# Reading an antibody interface with SdhE

The starting design is an antibody Fv that sits across a largely helical surface of the FAD assembly factor SdhE, from Gammaproteobacteria incertae sedis, with loops from both VH and VL in contact. Every structure and binding change described here is a computational prediction, not an experimental observation.

Target sequence: MVESVLGSDLPPLGQLRWQCRRGMLELDYILIGFLDQHYPELPVEDKHLFVRMLDFEDQLLLDWVMGNVVPSDTNIRRLVGLMQKELKTT

Starting design: VH: QVQLVQSGAEVKKPGASVKVSCKASGYTLTFYAIYWVRQAPGQGLEWMGWISPSFGLTNYAQKVQGRVTMTADTSTSTAYMDLRSLRSDDTAVYYCARRDPLSDDDVWGQGTTVTVSS VL: DIVMTQTPLSLSVTPGQPASISCKSSQSLQNIYGNNDLYWYLQKPGQPPQLLIYEASNRASGVPDRFSGSGSGTDFTLKISRVEAEDVGIYYCMQDYPLPYTFGQGTKVEIK

The two are predicted to dock like this:
């Protein structure tokens, strides 16, 4: 049973934006881009998942997003796939 | 079963406004974004924007920026698209849709015909 | 904005014969991991659009295997191996990143 009803339990976007700045060029670009472009479109449950992902350590997040490590959790894997949209070829 | 049911056809004069409703059933409206797409007669599809009800966030296509307001009423499970200062080239069928970017699960309303004529 | 260009704009097909629709984007839709933000929709007469193909090549649930998508970068193709009467309608390609979402002009498929 999902406890979040209205999304009021989610941090304000300004706080999330601050949490997305990890001090690593590639990771910051991807997290901020995702927050601006895809996070608002997510179902509430997936918004909560993204918020929980920001509690992981920077190196793990970077490894996931850059494709060096594939997340074992299916939902995290799908969410990382959306984040990877920020990394277009030229 | 997830459904989006839209309000009926509208006929408007240039300069008027139209407000199209999109009633959601089978899921909680605030859990997903609602997208609006229109299709002028004999023309292709044109994205107008979306509303994310969880923070009341919206993103509007530049062509309609300043003339459109998208809202959601959680008490009635209904999303709205309000288009103002209507022109004849706003004549179209207007669709609402629920799109989940993490899945292939698209749900579309039946469409609302808006005709703008003098 | 990313411009999506479809060819042809109209197809008249004998039942049971193949059909092929091209979609070209003004910018690459491919990420560095090889995934493409390209989608195909079918709008049957009198109906709203329905999703056929997501991420260039994956069939949506319930879509017959006679539909296939291919391509990468800026060049994409939808193929119907054997056109059936129920496939009549207008086919659109669409890209969903970056905003705004943009559609091709549509390809009308009809039966000869």
């Amino acid at each position: 049973m999902v406890e979040s009803v209205l999304g009021s339990d989610l941090p304000p976007l300004g706080q999330l934006r601050w949490q997305c700045r990890r001090g690593m060029l590639e990771l910051d670009y991807i997290l901020i881009g995702f927050l601006d472009q895809h996070y608002p479109e997510l179902p509430v449950e997936d918004k909560h998942l993204f918020v929980r992902m920001l509690d992981f350590e920077d190196q793990l997040l970077l490894d996931w997003v850059m494709g060096n490590v594939v997340p074992s959790d299916t939902n995290i894997r799908r969410l990382v796939g959306l984040m990877q949209k920020e990394l277009k070829t030229t | 079963q997830v459904q989006l049911v839209q309000s009926g056809a509208e006929v408007k004069k240039p300069g008027a406004s139209v407000k199209v409703s999109c009633k959601a059933s089978g899921y909680t409206l605030t859990f997903y974004a609602i997208y609006w797409v229109r299709q002028a007669p004999g023309q292709g599809l044109e994205w107008m924007g979306w509303i994310s009800p969880s923070f009341g966030l919206t993103n509007y296509a530049q062509k309609v920026q300043g003339r459109v307001t998208m809202t959601a009423d959680t008490s009635t499970s209904t999303a709205y698209m309000d288009l103002r200062s209507l022109r004849s080239d706003d004549t179209a069928v207007y669709y609402c849709a629920r799109r989940d970017p993490l899945s292939d699960d698209d749900v579309w309303g039946q469409g609302t015909t808006v005709t703008v004529s003098s | 904005d990313i411009v999506m260009t479809q060819t042809p704009l109209s197809l008249s097909v004998t039942p049971g014969q193949p059909a092929s629709i091209s979609c070209k984007s003004s910018q690459s839709l491919q990420n560095i991991y090889g995934n493409n933000d390209l989608y195909w929709y079918l709008q049957k007469p009198g109906q709203p659009p329905q999703l056929l193909i997501y991420e260039a090549s994956n069939r949506a649930s319930g879509v017959p295997d006679r539909f296939s998508g291919s391509g990468s970068g800026t060049d994409f193709t939808l193929k119907i191996s054997r056109v059936e009467a129920e496939d009549v309608g207008i086919y659109y390609c669409m890209q969903d990143y970056p905003l705004p979402y943009t559609f091709g002009q549509g390809t009308k498929v009809e039966i000869k």

Numbering runs sequentially along each chain. Antibody residues carry a VH or VL label, and all others belong to the target. VH covers the target stretch from P40 to K47 and reaches R78 and L82, while VL lies mainly along Q84 to T89. Each mutant is built on, and compared with, the baseline, meaning the best design so far.

## CDR-H3, CDR-H1 and the VL loops

Q: What happens when VH P101M is paired with VL S28N?

A: Predicted binding stays about the same, and the starting design remains the baseline. The proline touches target L82, and methionine reaches H38 and K85 as well. Asparagine keeps the serine's hydrogen bond to target T89 and adds one to its backbone. Meanwhile VH L102 loses contact with L79, which may offset these gains.

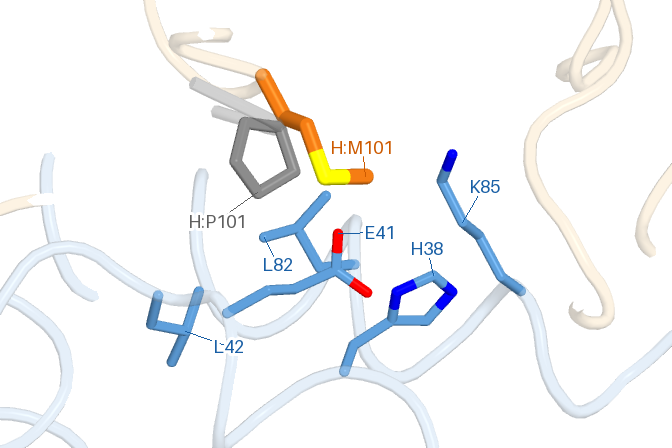
VH P101M near target H38, L82 and K85, with the old side chain gray, the new one orange and target residues blue. Dashes in these pictures mark polar contacts in a single prediction; a bond that most other predictions lack is treated as absent in the text.

Q: How does VL Y33Q fare together with VL D37M?

A: The pair is predicted to impair binding. VL Y33 hydrogen-bonds to the backbone of target V65 and M66 and rests against M66, G67, Q84 and L87, while VL D37 forms salt bridges with K85 and K88. Neutral methionine cannot replace those bridges, but the mutant has no reliable modelled placement, and either substitution could be responsible.

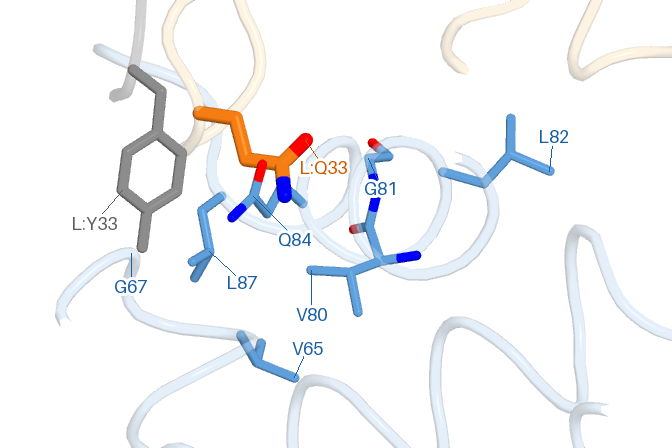
VL Y33Q laid onto the baseline pose, near target V65, G67, Q84 and L87.

Q: What about VH Y32V with VH D100S?

A: Predicted binding is impaired. Both original residues lie against target P43, and VH D100 also sits near the like-charged D46. Serine removes that repulsion, but two smaller side chains may leave P43 poorly covered. Where this mutant docks is uncertain.

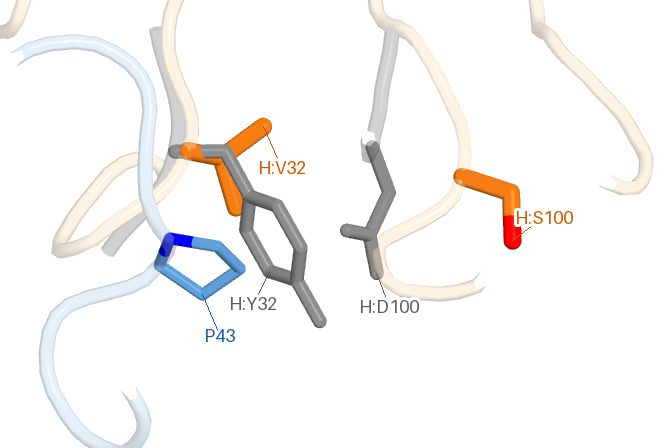
VH Y32V and VH D100S laid onto the baseline pose beside target P43.

Q: What does VL Y101L do alone?

A: It is predicted to impair binding. The tyrosine hydrogen-bonds to target E41, and leucine has no hydroxyl to offer a carboxylate. Losing that bond is the likely cause, although no clear bound arrangement emerges.

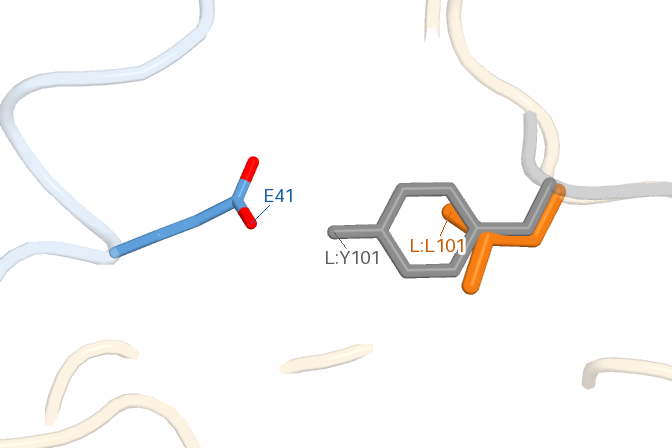
VL Y101L overlaid on the baseline pose beside target E41.

Q: And the same exchange nearby, VL Y97L?

A: This too is predicted to impair binding. The tyrosine lies against target Q37, H38, K85 and E86 and hydrogen-bonds to E86. Leucine's contacts are unresolved, but it cannot make that bond and probably covers less surface.

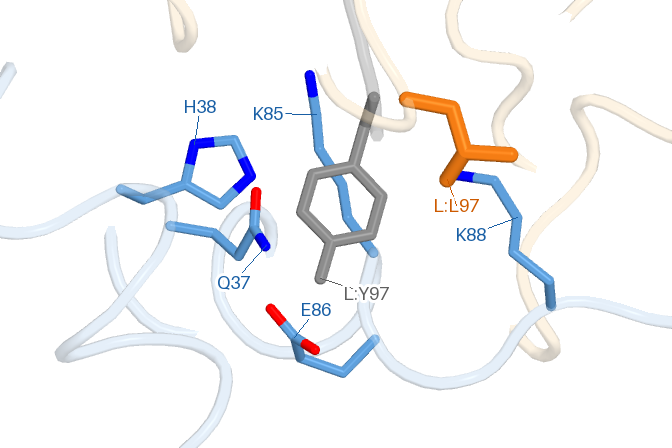
VL Y97L overlaid on the baseline pose among target Q37, H38, K85 and E86.

Q: What follows from VH P101N plus VL L99F?

A: The prediction is impaired binding, with no settled pose. A rigid proline on target L82 becomes a flexible polar residue, and a leucine that only grazes Q37 becomes a ring. Asparagine may suit the nonpolar L82 poorly, but the two effects cannot be separated.

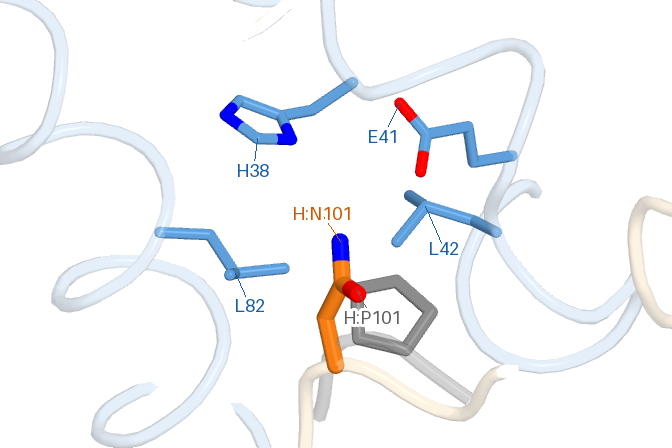
VH P101N laid onto the baseline pose near target H38, E41, L42 and L82.

Q: How do VL N31Q and VL Y101E behave together?

A: They are predicted to impair binding. VL N31 rests on target Q84, and VL Y101 hydrogen-bonds to E41. The new contacts are unknown, but glutamate would plausibly exchange that bond for repulsion between two acids.

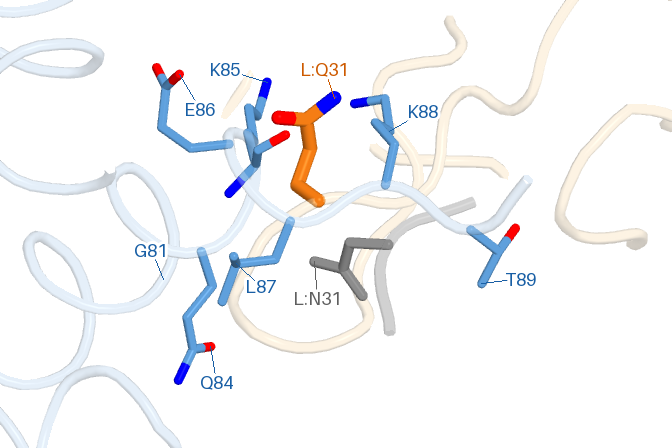
VL N31Q overlaid on the baseline pose near target G81, Q84 and K85.

## CDR-H2 and CDR-H3 around target P40, K47 and L82

Q: What is the effect of VH S54A?

A: The substitution is predicted to impair binding. Serine hydrogen-bonds to target K47, and alanine lacks the necessary hydroxyl. The mutant cannot be placed reliably, but the result suggests that this polar contact helps the starting design.

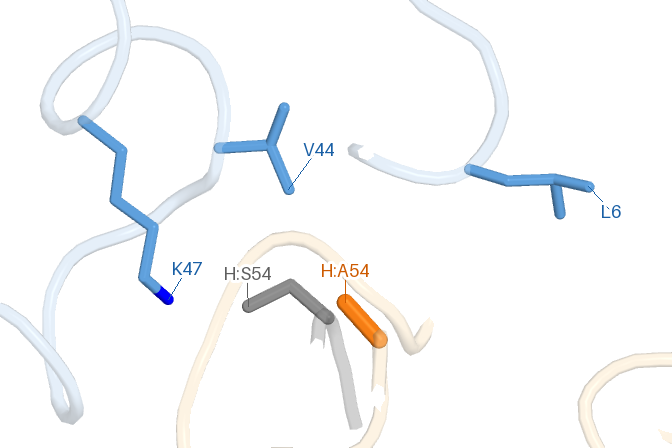
VH S54A laid onto the baseline pose near target L6, V44 and K47.

Q: How does VH P101Y compare with the baseline?

A: Impaired binding is predicted. Proline sits compactly against target L82, while the tyrosine mutant finds no definite position. Since flexible methionine is tolerated here alongside VL S28N, the difficulty may be the ring's rigid bulk.

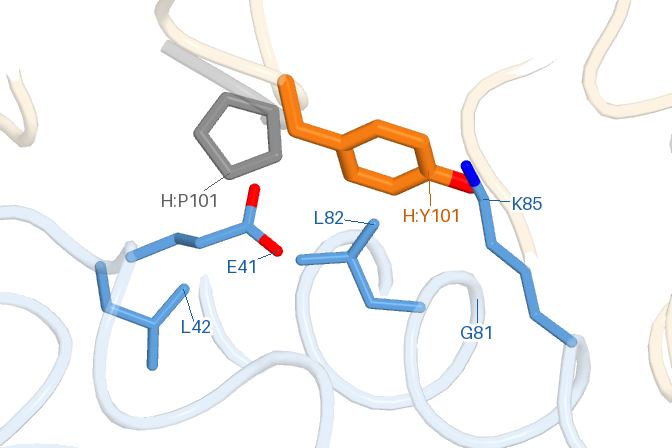
VH P101Y overlaid on the baseline pose near target E41, L82 and K85.

Q: What does VH S52F do?

A: It is predicted to impair binding. This small serine hydrogen-bonds to both target K47 and the backbone of P40. A phenyl ring can make neither bond and may crowd the site, though there is no dependable structure to check.

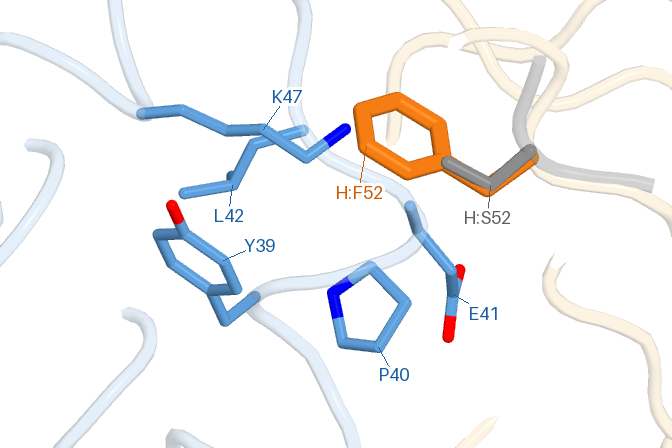
VH S52F laid onto the baseline pose near target P40, E41 and K47.

Q: What if VH S54K accompanies VH L102I?

A: Predicted binding suffers, and the docking becomes uncertain. Lysine puts a positive charge where serine bonds to target K47. VH L102 nestles among L42, D46, R78, L79 and L82, where isoleucine's different branching may fit less well. Either could account for the result.

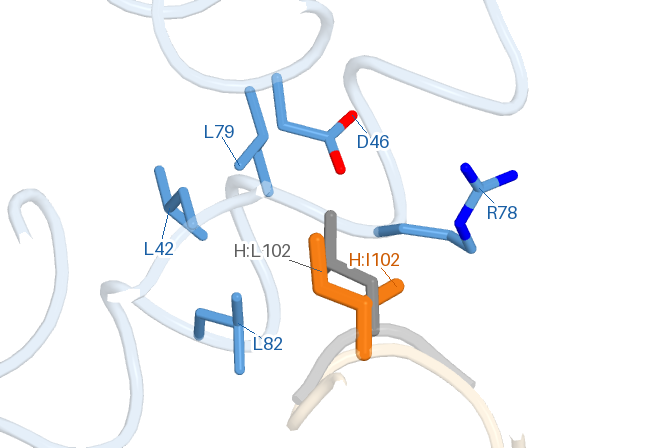
VH L102I among target L42, D46, R78, L79 and L82.

Q: How about VH W50M with VL S28Q?

A: This combination is predicted to impair binding, so the baseline is still the starting design. Tryptophan lies against target P40, and serine hydrogen-bonds to T89. Aromatic faces suit proline rings, so losing the tryptophan may matter, but the mutant's contacts are undetermined and neither substitution is isolated.

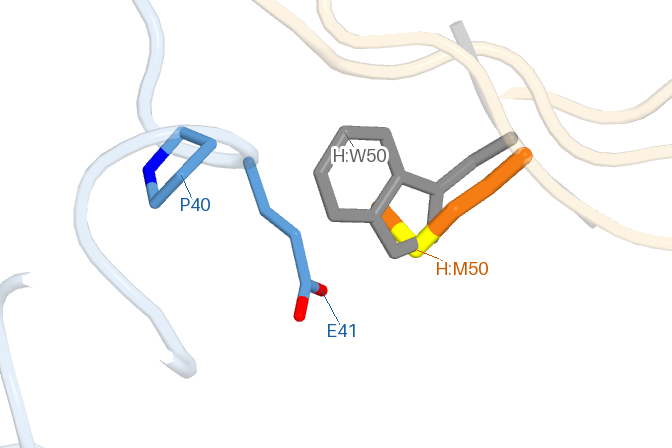
VH W50M overlaid on the baseline pose beside target P40 and E41.

## Both chains along target Q37 to K47 and R77 to K85

Q: What comes of VL D37Y with VL Y39Q?

A: The pair is predicted to improve binding greatly and becomes the baseline. Originally, VL D37 forms salt bridges with target K85 and K88, and VL Y39 hydrogen-bonds to K85. Now VL Y37 lies against L82 and K85 and hydrogen-bonds to the backbone of G81 and L82, while VL Q39 makes no lasting target contact.

The pose also shifts. VL N31 gains hydrogen bonds to Q84 and the G81 backbone, and VL I32 meets M66. VH S52 and VH S54 lose their bonds to K47, and VH P101 leaves L82. A closer fit of CDR-L1 to the helix may outweigh these losses, but the credit belongs to the pair.

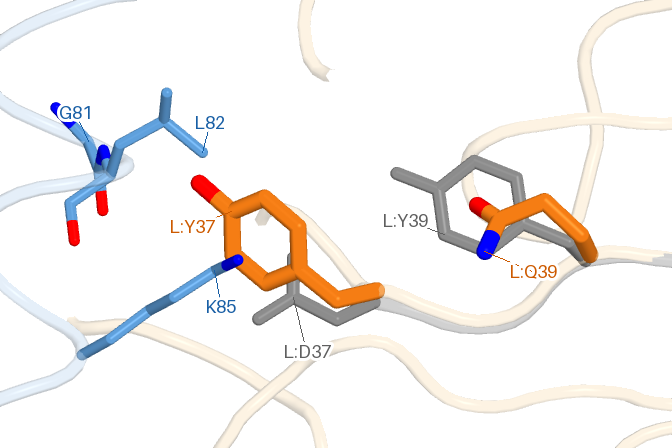
VL D37Y and VL Y39Q near target G81, L82 and K85, with the previous binder laid onto the new pose.

Q: What does VH F55E do on this baseline?

A: It is predicted to improve binding and is carried forward. Phenylalanine touches target L10, L13, Y39 and K47. Glutamate keeps the L13 contact and forms a salt bridge with K47, while the VH S52 bond to K47 and the VH P101 contact with L82 return. Pairing the lysine's charge appears to be worth more than the ring's broader packing.

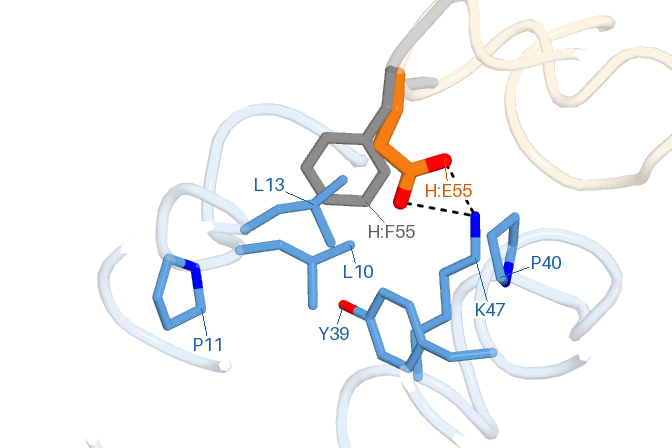
VH F55E near target L10, L13, Y39 and K47.

Q: What happens when VL Y33Q is joined by VL L99Y?

A: Predicted binding improves, and both substitutions enter the baseline. In the shifted pose, VL Y33 bonds to the backbone of target W64 and touches V70, P71, R77, V80, G81 and Q84. Glutamine covers less, keeping Q84 and bonding to the R77 backbone. VL Y99 retains the leucine's packing against Q37 and H38 and adds hydrogen bonds to H38, E41 and the Q37 backbone.

Those bonds may compensate for losses elsewhere: VH Y35 no longer packs against E41, and VL I32 loses its contacts with M66 and Q84. VL Y33Q also appears in an earlier, unfavorable mutant with a different partner and baseline, so its own contribution remains unknown.

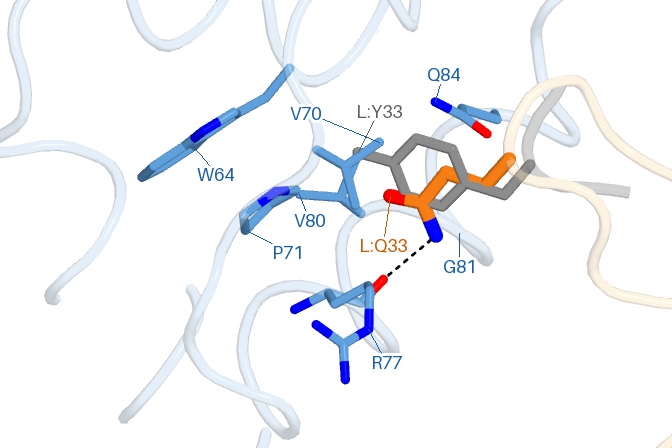
VL Y33Q near target W64, R77, G81 and Q84.

Q: How does VH L102I fare with VL N31S?

A: The mutant is predicted to impair binding and is set aside. Isoleucine keeps the leucine's contacts with target D46, R78, L79 and L82 and adds L42. Serine only brushes Q84, where asparagine packs against it and bonds to the G81 backbone. The contacts point toward VL N31S, but both mutants containing VH L102I rank lower, so it may contribute too.

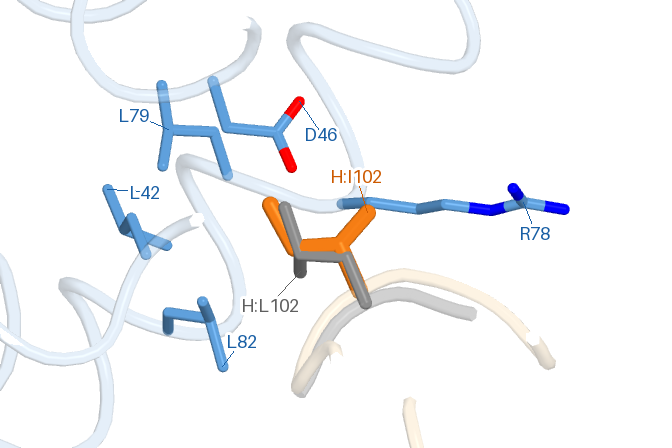
VH L102I beside target L42, D46, R78, L79 and L82.

Q: What results from VH S52I with the framework substitution VL Y54I?

A: A large impairment of binding is predicted. VH I52 still touches target P40 but loses the serine's hydrogen bonds to K47 and the P40 backbone. VH E55 loses its salt bridge and its L13 contact, and VL Q33 its bond to R77. VL Y54I gives up only a glancing contact with R78, so disruption around K47 seems the likelier cause.

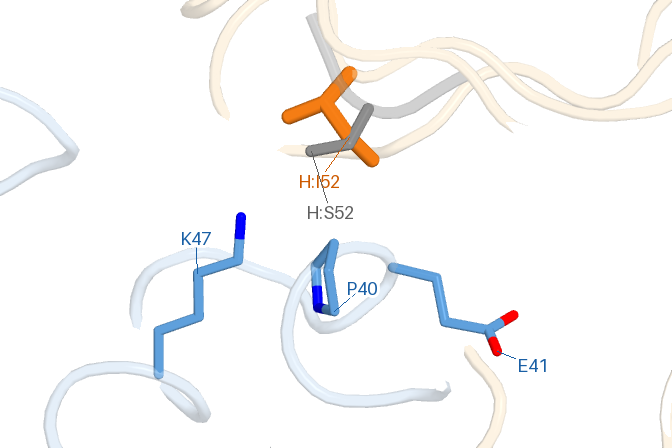
VH S52I near target P40, E41 and K47.

Q: And VH S52I with VH E55W?

A: These are predicted to impair binding severely, and the baseline stands. VH S52 and VH E55 both engage target K47, and their replacements can neither accept its hydrogen bond nor pair with its charge. That offers a plausible explanation, though the mutant has no trustworthy bound structure.

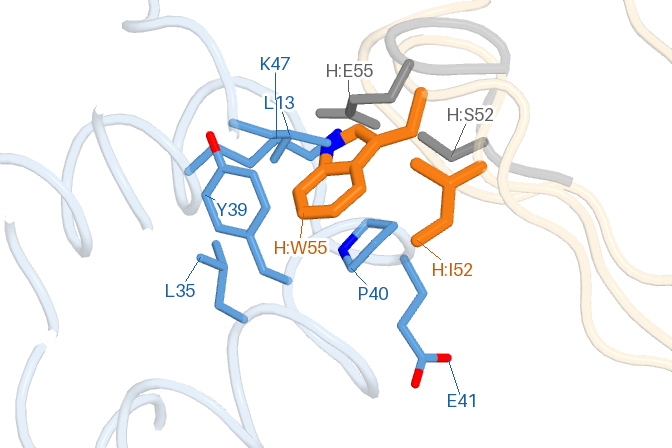
VH E55W and VH S52I laid onto the baseline pose near target L13, P40 and K47.

## The whole interface

The best design in the series carries VH F55E and VL Y33Q, D37Y, Y39Q and L99Y. It is predicted to bind far better than the starting design, through a well-defined modelled interface.

Final design: VH: QVQLVQSGAEVKKPGASVKVSCKASGYTLTFYAIYWVRQAPGQGLEWMGWISPSEGLTNYAQKVQGRVTMTADTSTSTAYMDLRSLRSDDTAVYYCARRDPLSDDDVWGQGTTVTVSS VL: DIVMTQTPLSLSVTPGQPASISCKSSQSLQNIQGNNYLQWYLQKPGQPPQLLIYEASNRASGVPDRFSGSGSGTDFTLKISRVEAEDVGIYYCMQDYPYPYTFGQGTKVEIK

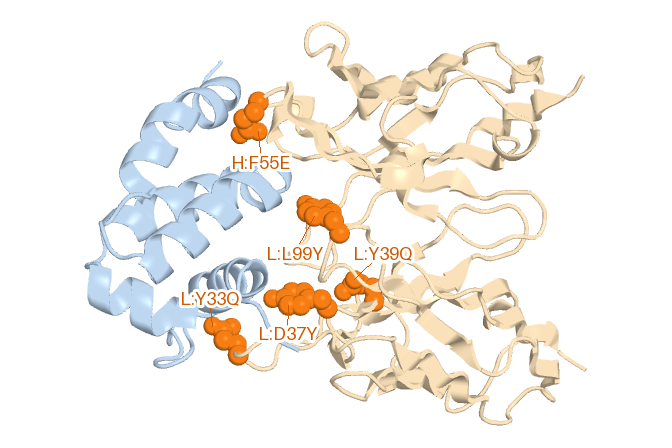
The final complex, with the target pale blue, the binder pale orange and side chains that differ from the start as orange spheres.

Around target K47, the predictions favor a small hydroxyl at VH 52 and an acid at VH 55, with serine retained at VH 54. Target E41 takes hydrogen bonds from tyrosines at VH 35, VL 99 and VL 101. Nearby, the rings of VH W50, VH Y32 and VH F31 cover P40, P43 and V44.

Along the helix from R77 to K85, the favored design has leucine at VH 102, compact proline at VH 101, asparagine at VL 31 and tyrosines at VL 37 and VL 97, combining packing with hydrogen bonds to the target backbone. The support for VL Y37 comes only together with VL Q39, and that for VL Y99 only with VL Q33.

The predictions argue against larger nonpolar residues at VH 52, tyrosine at VH 101, and leucine in place of VL Y97 or VL Y101. Above all, they favor keeping polar partners for target E41 and K47 while fitting closely around L82 and K85.